Engineer: The target is the divalent-cation tolerance protein CutA, from unclassified Euryarchaeota.

Target sequence: MARQAHIRDLNHPYGDRLNPRKYTSRIMSVVKVTTTLPISWKEFEVGEWAHTFLTEGVVACVQIDKIRSMYYWESRANSEEEWRISITTDISILTQLIQSIESVHPYDTPQIIWSAVNSNENYSKWVKEAIK

Starting minibinder: NLREQRRRDELDELREQFKILRDELRNLVREIRELREEGDSEENIEEVREARREKMKDFRKYSKKIQKVLEKLAKQ

Predicted structure:
């Protein structure tokens, strides 16, 4: 429990414990990137697609799952299955990763979205070590 | 095992061809972006897009070849 630790650390600047930005993207930004692939692809094809980013050294981890996407189009509710590709990488190589995804994406205009996320320090170090 | 090593060499060659294909696809995407920035005609841009879509078919073909090699390795 950390209720008193900040105050009792006489060698630690008080402001550091009150600064939430100490744990945010400023230090080591882990980025989650998401895109989708058509359900008509076989699971193995999706796996080989994802494998290319690992060999290129632009990702730390790729997670693949089947999802149902629901949306309105032309005033009709639509529902379809697709592959969701969830990628963990470092902010330093994000631009290269986005370009790589675009280059091998089956769509002309793929959905590629990302956000910087907080992580524990050892994990962010591992992510940075996993990329080239 | 000599048979396993030959299949691993085949896998390595196929994945090297994937790297080359990926680089070619990246170059085509860059060309499309440059043509748009220069305000080139939609006809010229679409020609490069079609070349990219055609090249993308090779991507799936190599994926199938790699799958076959991996299946043979898994049986050992």
């Amino acid at each position: 429990m950390a209720r008193q630790a900040h105050i009792r650390d006489l060698n630690h600047p008080y402001g550091d414990r009150l600064n939430p930005r100490k744990y945010t993207s400023r230090i080591m930004s882990v980025v989650k990137v998401t895109t989708t692939l058509p359900i008509s692809w076989k699971e193995f094809e999706v796996g080989e697609w994802a494998h290319t980013f690992l060999t290129e050294g632009v990702v730390a981890c790729v997670q693949i799952d089947k999802i149902r996407s629901m949306y309105y189009w032309e005033s009709r509710a639509n529902s379809e299955e697709e592959w969701r590709i969830s990628i963990t990488t470092d902010i330093s190589i994000l631009t290269q990763l986005i370009q790589s995804i675009e280059s091998v994406h089956p769509y002309d205009t793929p959905q590629i979205i990302w956000s910087a996320v907080n992580s524990n320090e050892n994990y962010s170090k591992w992510v940075k070590e996993a990329i080239k | 095992n000599l048979r396993e090593q030959r299949r691993r060499d085949e896998l390595d060659e196929l994945r090297e061809q994937f790297k080359i294909l990926r680089d070619e696809l990246r170059n085509l995407v860059r060309e499309i972006r440059e043509l748009r920035e220069e305000g080139d005609s939609e006809e010229n841009i679409e020609e490069v897009r079609e070349a990219r879509r055609e090249k993308m078919k090779d991507f799936r073909k190599y994926s199938k070849k790699i799958q076959k090699v991996l299946e043979k390795l898994a049986k050992q």

Analyst: Every structure and binding effect discussed here is a computational prediction, not a measurement.

Engineer: Is R52→A, in the binder's second helix, a gain or a loss for binding?

Analyst: A predicted loss, so the starting design remains the template. R52 hydrogen-bonds to the backbone of target E102 and H105, where a helix runs into a loop. Alanine's side chain cannot make such bonds, which may be why the variant has no reliable bound pose.

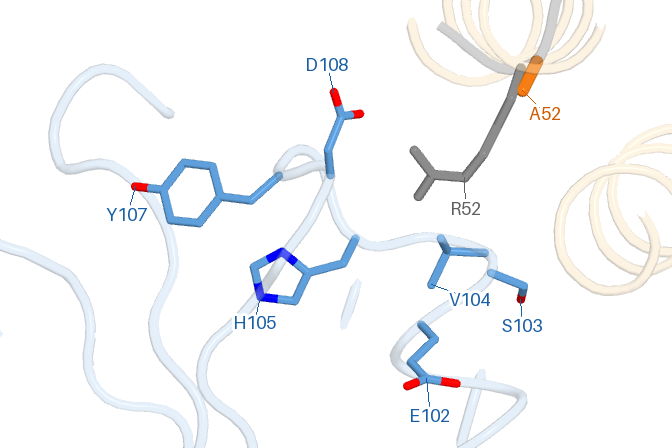
R52→A laid onto the template's pose, with the old side chain gray, the new one orange and target residues, including E102 and H105, blue. Dashes in these pictures mark polar contacts in a single prediction; some don't hold up in repeat predictions, and the text doesn't count them.

Engineer: Do L25→F and V29→I in the first helix, together with R52→L, strengthen or weaken binding?

Analyst: They are predicted to weaken it, and none is kept. In the template, L25 rests on target V104 and V29 on target S103. The variant cannot be placed with confidence. Leucine gives up R52's hydrogen-bonding group and the other two add bulk, but their effects cannot be separated.

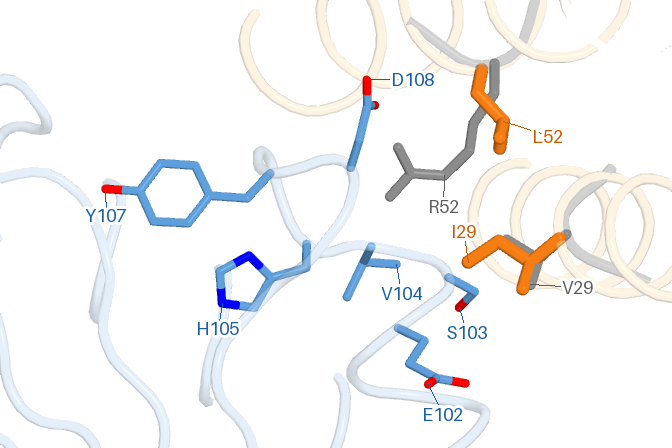
R52→L and V29→I laid onto the template's pose, near target E102, S103, V104 and H105.

Engineer: Does L25→K alone favour or disfavour binding?

Analyst: It is expected to disfavour binding, so the template stands. Leucine makes a nonpolar contact with target V104, and with lysine no dependable pose emerges. Burying a charge against valine is probably costly.

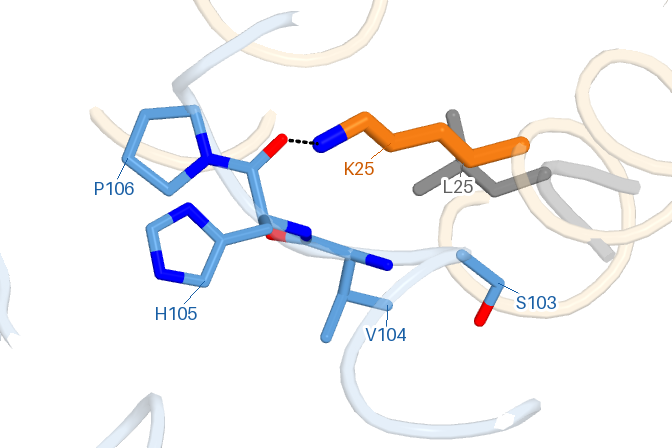
L25→K beside target S103, V104, H105 and P106.

Engineer: True or false: relative to the template, V29→T would favour binding.

Analyst: True, as modelled, and T29 joins the template. Threonine is about the size of valine and still sits against target S103, but it adds a hydrogen bond to that residue's backbone. Gaining a hydroxyl without extra bulk is the likely benefit.

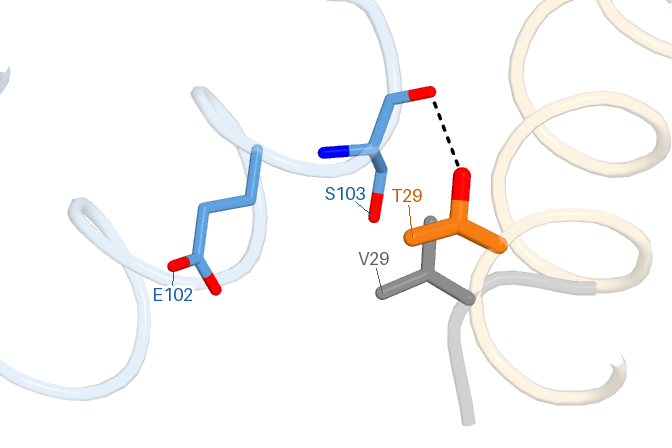
V29→T beside target E102 and S103.

Engineer: Is binding better after Q67→H, in the second helix?

Analyst: Better in the prediction, and H67 is carried forward. Both side chains lie against target F44. A flat imidazole ring may suit that aromatic neighbour better than a flexible amide does, though no new contact appears.

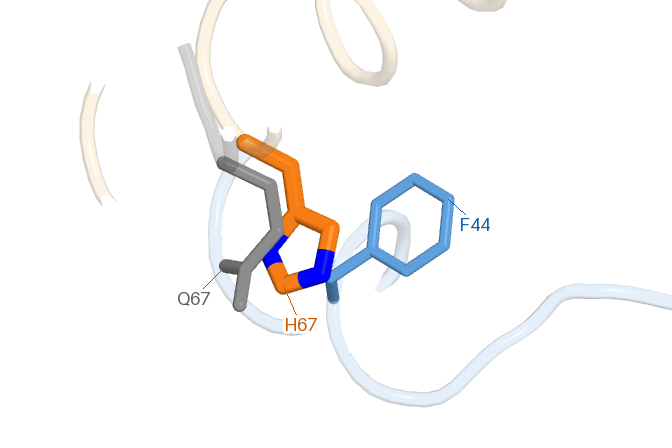
Q67→H beside target F44.

Engineer: Does the S63→H variant, a turn back along that helix, bind more tightly than the template?

Analyst: No, computed binding is far weaker, so S63 stays. Serine touches target E48, and histidine reaches target W49 as well. However, binder R15 loses its salt bridge to E48, and binder F18 loses its contact with the same glutamate. The larger ring seems to crowd a site that several binder residues share.

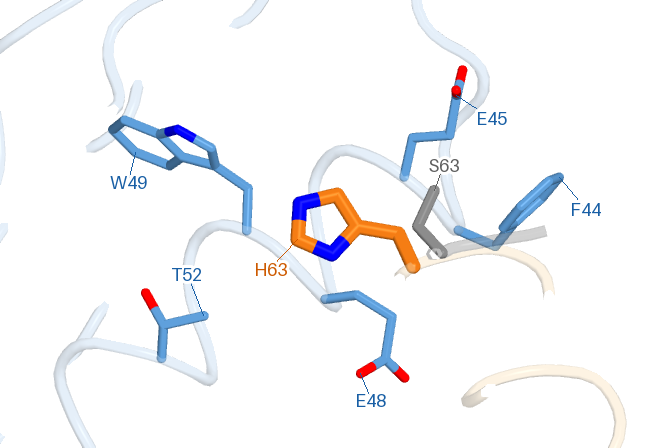
S63→H among target F44, E45, E48, W49 and T52.

Engineer: Is L70→K, near the end of the second helix, a gain or a loss?

Analyst: A predicted gain, and K70 enters the template. Leucine only grazes target E48, whereas lysine forms a salt bridge with it. A long, positive side chain plausibly makes better use of this acidic neighbour.

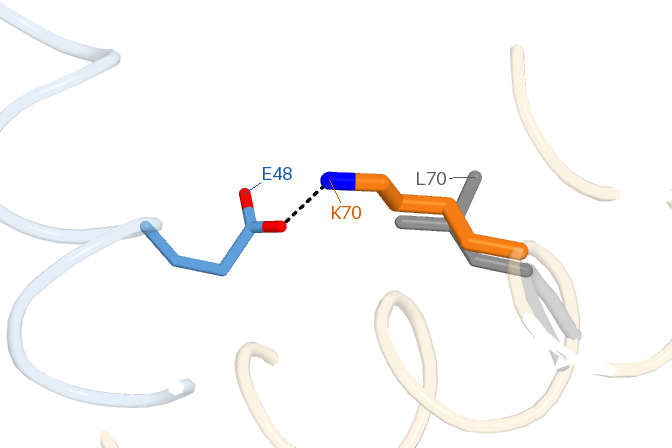
L70→K beside target E48.

Engineer: Is M56→I, in the same helix, predicted to strengthen or weaken binding?

Analyst: Neither; predicted binding stays about the same, and M56 remains. Methionine lies against target W41, V104, H105 and P106. The shorter, branched isoleucine keeps V104 and P106, while binder F59 picks up target W49, which may offset what is lost.

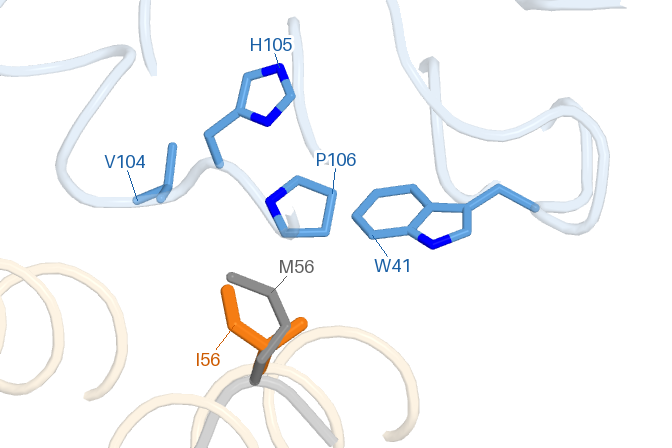
M56→I among target W41, V104, H105 and P106.

Engineer: Does L25→I favour or disfavour binding?

Analyst: It favours binding in the model, and I25 is adopted. Both isomers touch target V104, so the contact changes lie elsewhere. Binder R22 leaves V104 to lie against target T52 and hydrogen-bond to it. Binder R49 replaces binder R53 in a salt bridge with target D108, and binder R52 loses its bond to the backbone of target E102. Branching closer to the backbone may subtly reseat the helices.

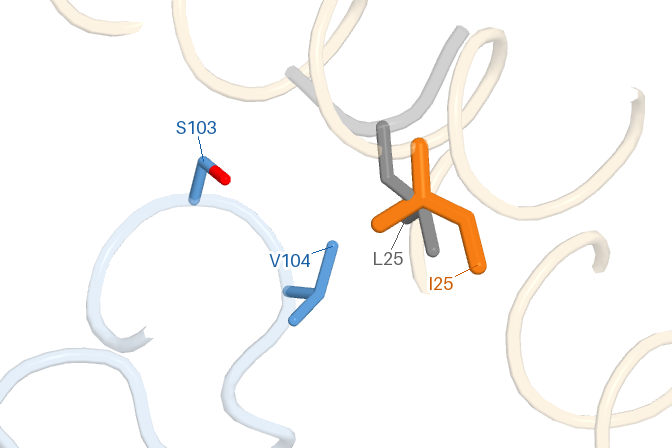
L25→I beside target S103 and V104.

Engineer: True or false: F18→E, in the first helix, would favour binding.

Analyst: False; it is predicted to disfavour binding strongly, and F18 stays. The phenyl ring covers target E48 and T52, while the glutamate variant finds no convincing pose. It probably suffers both from losing that packing and from bringing a negative charge up to E48.

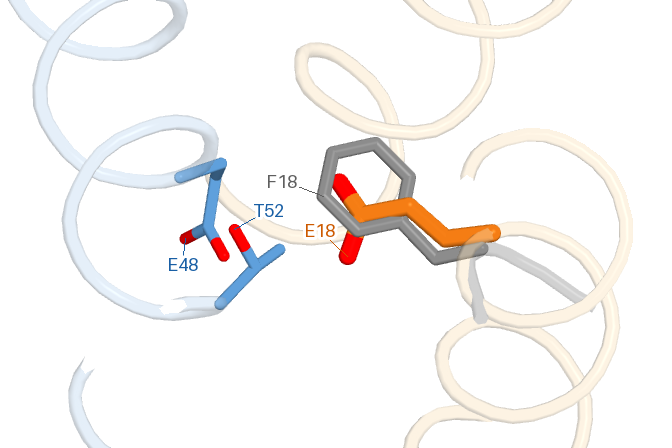
F18→E laid onto the template's pose, beside target E48 and T52.

Engineer: Is binding better after F18→I, R22→P and R26→H together, all in the first helix?

Analyst: No, it is predicted to be much worse, and the template is unchanged. Besides F18's packing, the template has R22 hydrogen-bonded to target T52 and S100 and paired with target E56, and R26 resting on target S103. The variant's placement is too uncertain to give contacts. Proline tends to disrupt helices, so it is a suspect, but no single substitution can be blamed.

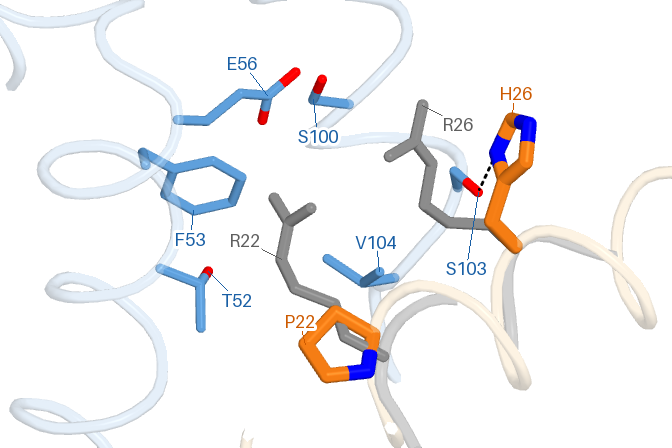
R22→P and R26→H near target T52, E56, S100 and S103.

Engineer: With R15→Y in the first helix, plus S63→A and K64→E in the second, does the variant bind more tightly?

Analyst: Yes, it is computed to bind more tightly, and all three pass into the template. R15's salt bridge with target E48 gives way to a tyrosine hydrogen bond, and the ring lies against target E48 and H51. A63 touches target E45 and E48 as serine does in the outgoing template, and E64 keeps lysine's contact with target F44. Tyrosine's packing and alanine's preference for helices could both help, but the credit belongs to the set.

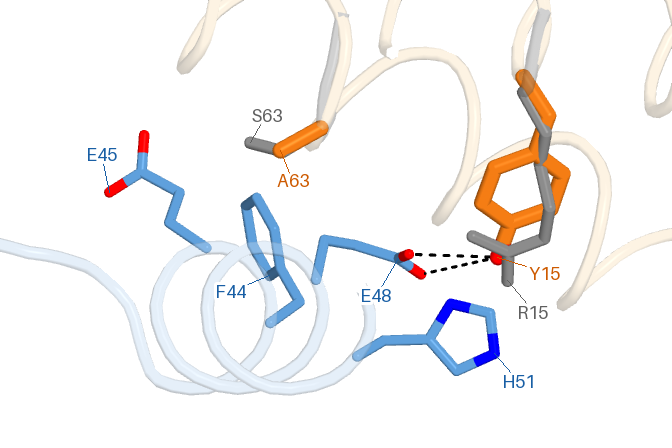
S63→A and R15→Y near target F44, E45, E48 and H51.

Engineer: Does R26→H on its own favour or disfavour binding?

Analyst: It does neither in the prediction, so R26 is retained. Arginine now has a salt bridge with target E56. Histidine trades that for a hydrogen bond to target S103, which both side chains rest against. The exchange appears roughly even.

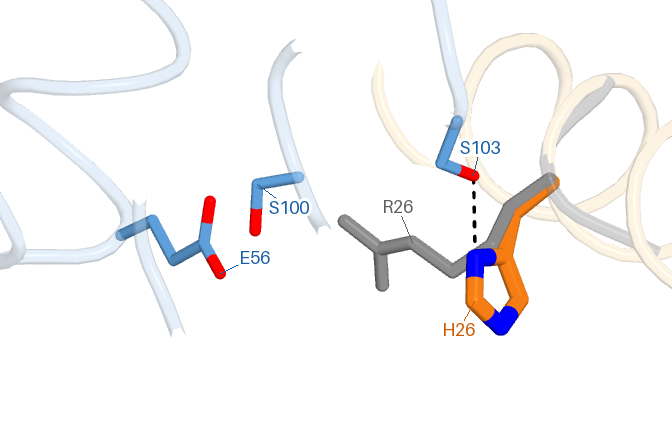
R26→H near target E56, S100 and S103.

Engineer: True or false: relative to the template, R52→Y would favour binding.

Analyst: False; modelled binding is far weaker, and R52 stays. Arginine here bonds to the backbone of target S103 and H105, and tyrosine keeps only the H105 bond. That alone need not explain so large a drop. More likely, a rigid, neutral ring suits this spot poorly, since the exposed carbonyls at a helix end tend to welcome a positive charge.

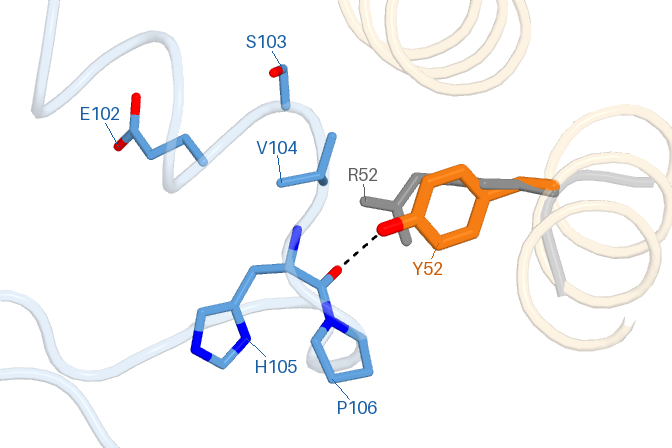
R52→Y near target E102, S103, V104, H105 and P106.

Engineer: Is binding better after K70→Y, or not?

Analyst: It is predicted to be worse, so the template keeps K70. The salt bridge with target E48 disappears, leaving tyrosine only brushing that residue, and binder F18 loses contact with target T52. Leucine also makes little contact here, which suggests that charge matters more than bulk.

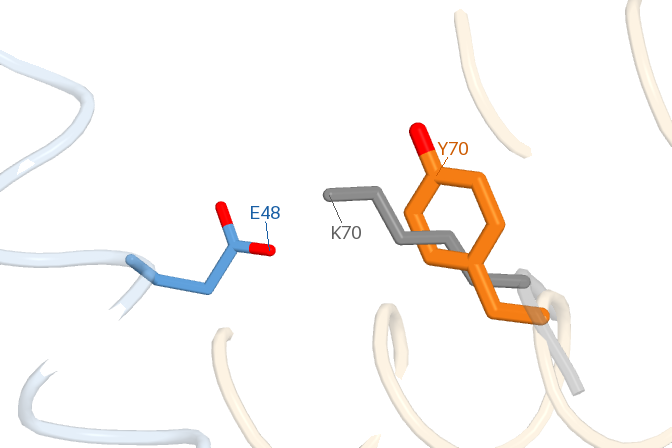
K70→Y beside target E48.

Engineer: Does the E64→R variant bind more tightly than the template?

Analyst: No, expected binding is essentially unchanged, and E64 remains. Glutamate and arginine both lean on target F44, as lysine does. The contact probably relies on the hydrocarbon stem they share, with little regard for the charge at the tip.

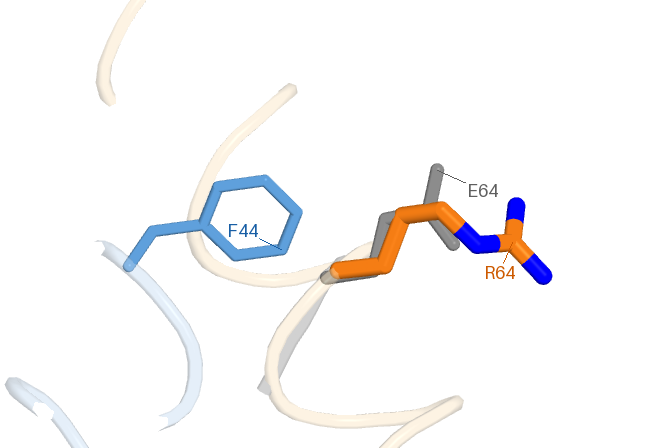
E64→R beside target F44.

Engineer: Is R52→K a gain or a loss for binding?

Analyst: A wash, by the prediction, so the template keeps arginine. Lysine holds the backbone bond to target H105 but loses the one to target S103, and binder F18 comes away from target T52. Tyrosine keeps the same bond yet fares far worse, which points to a long, flexible, positive side chain as the feature that matters.

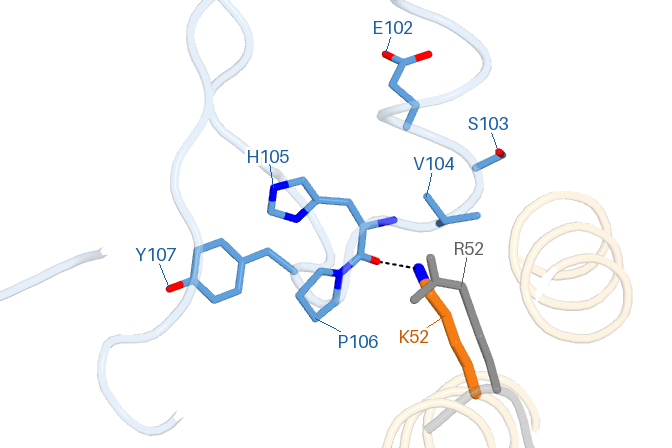
R52→K near target E102, S103, H105 and Y107.

Engineer: Is I25→L predicted to strengthen or weaken binding?

Analyst: It is predicted to weaken it, so I25 stays. Leucine still touches target V104. Binder R22 even gains packing against target E56, binder M56 against V104, and binder R52 recovers its bond to the backbone of target E102. These contacts do not explain the loss, but isoleucine comes out ahead of leucine in both backgrounds.

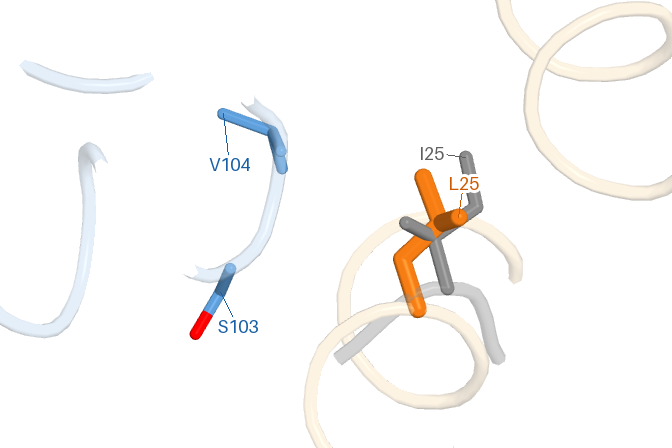
I25→L beside target S103 and V104.

Engineer: Which design is best overall?

Analyst: The current template, carrying R15→Y, L25→I, V29→T, S63→A, K64→E, Q67→H and L70→K. It is predicted to bind far better than the starting design, and its interface is modelled with confidence.

Final sequence: NLREQRRRDELDELYEQFKILRDEIRNLTREIRELREEGDSEENIEEVREARREKMKDFRKYAEKIHKVKEKLAKQ

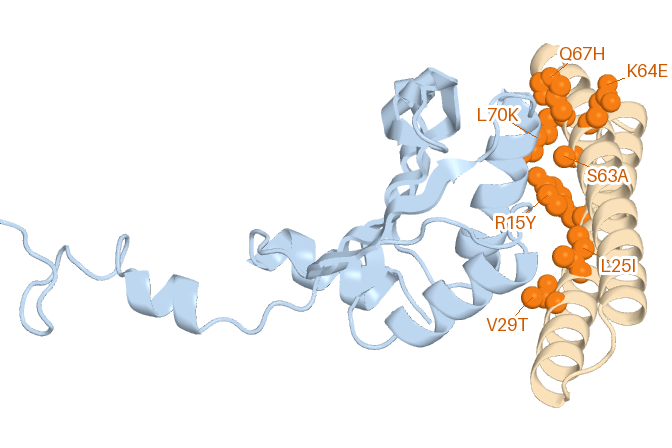
The whole final complex, with the target pale blue, the binder pale orange and the side chains that differ from the start as orange spheres.

Engineer: What does this target want from a binder?

Analyst: Around target E48, H51 and T52, the predictions favour packing by binder F18, a positive charge at position 70 and a small side chain at 63. Binder Y15 fits there too, although its benefit is not isolated. Against target F44, they prefer histidine to glutamine at 67, while 64 accepts either charge.

Where the target's helix ends at S103 to H105, they favour isoleucine at binder position 25, threonine's hydroxyl at 29, and arginine or lysine at 52. Position 56 accepts nonpolar methionine or isoleucine, and 26 arginine or histidine. Binder F59 covers target W49, and binder R22, R49 and R60 pair with target E56, D108 and E45 respectively, though none of these is tested alone.

The predictions argue against glutamate at binder position 18, lysine at 25, a bulky histidine at 63, and removing the positive charge at 52 or 70. Proline within the first helix is also best avoided, though that rests on general chemistry and a combined variant.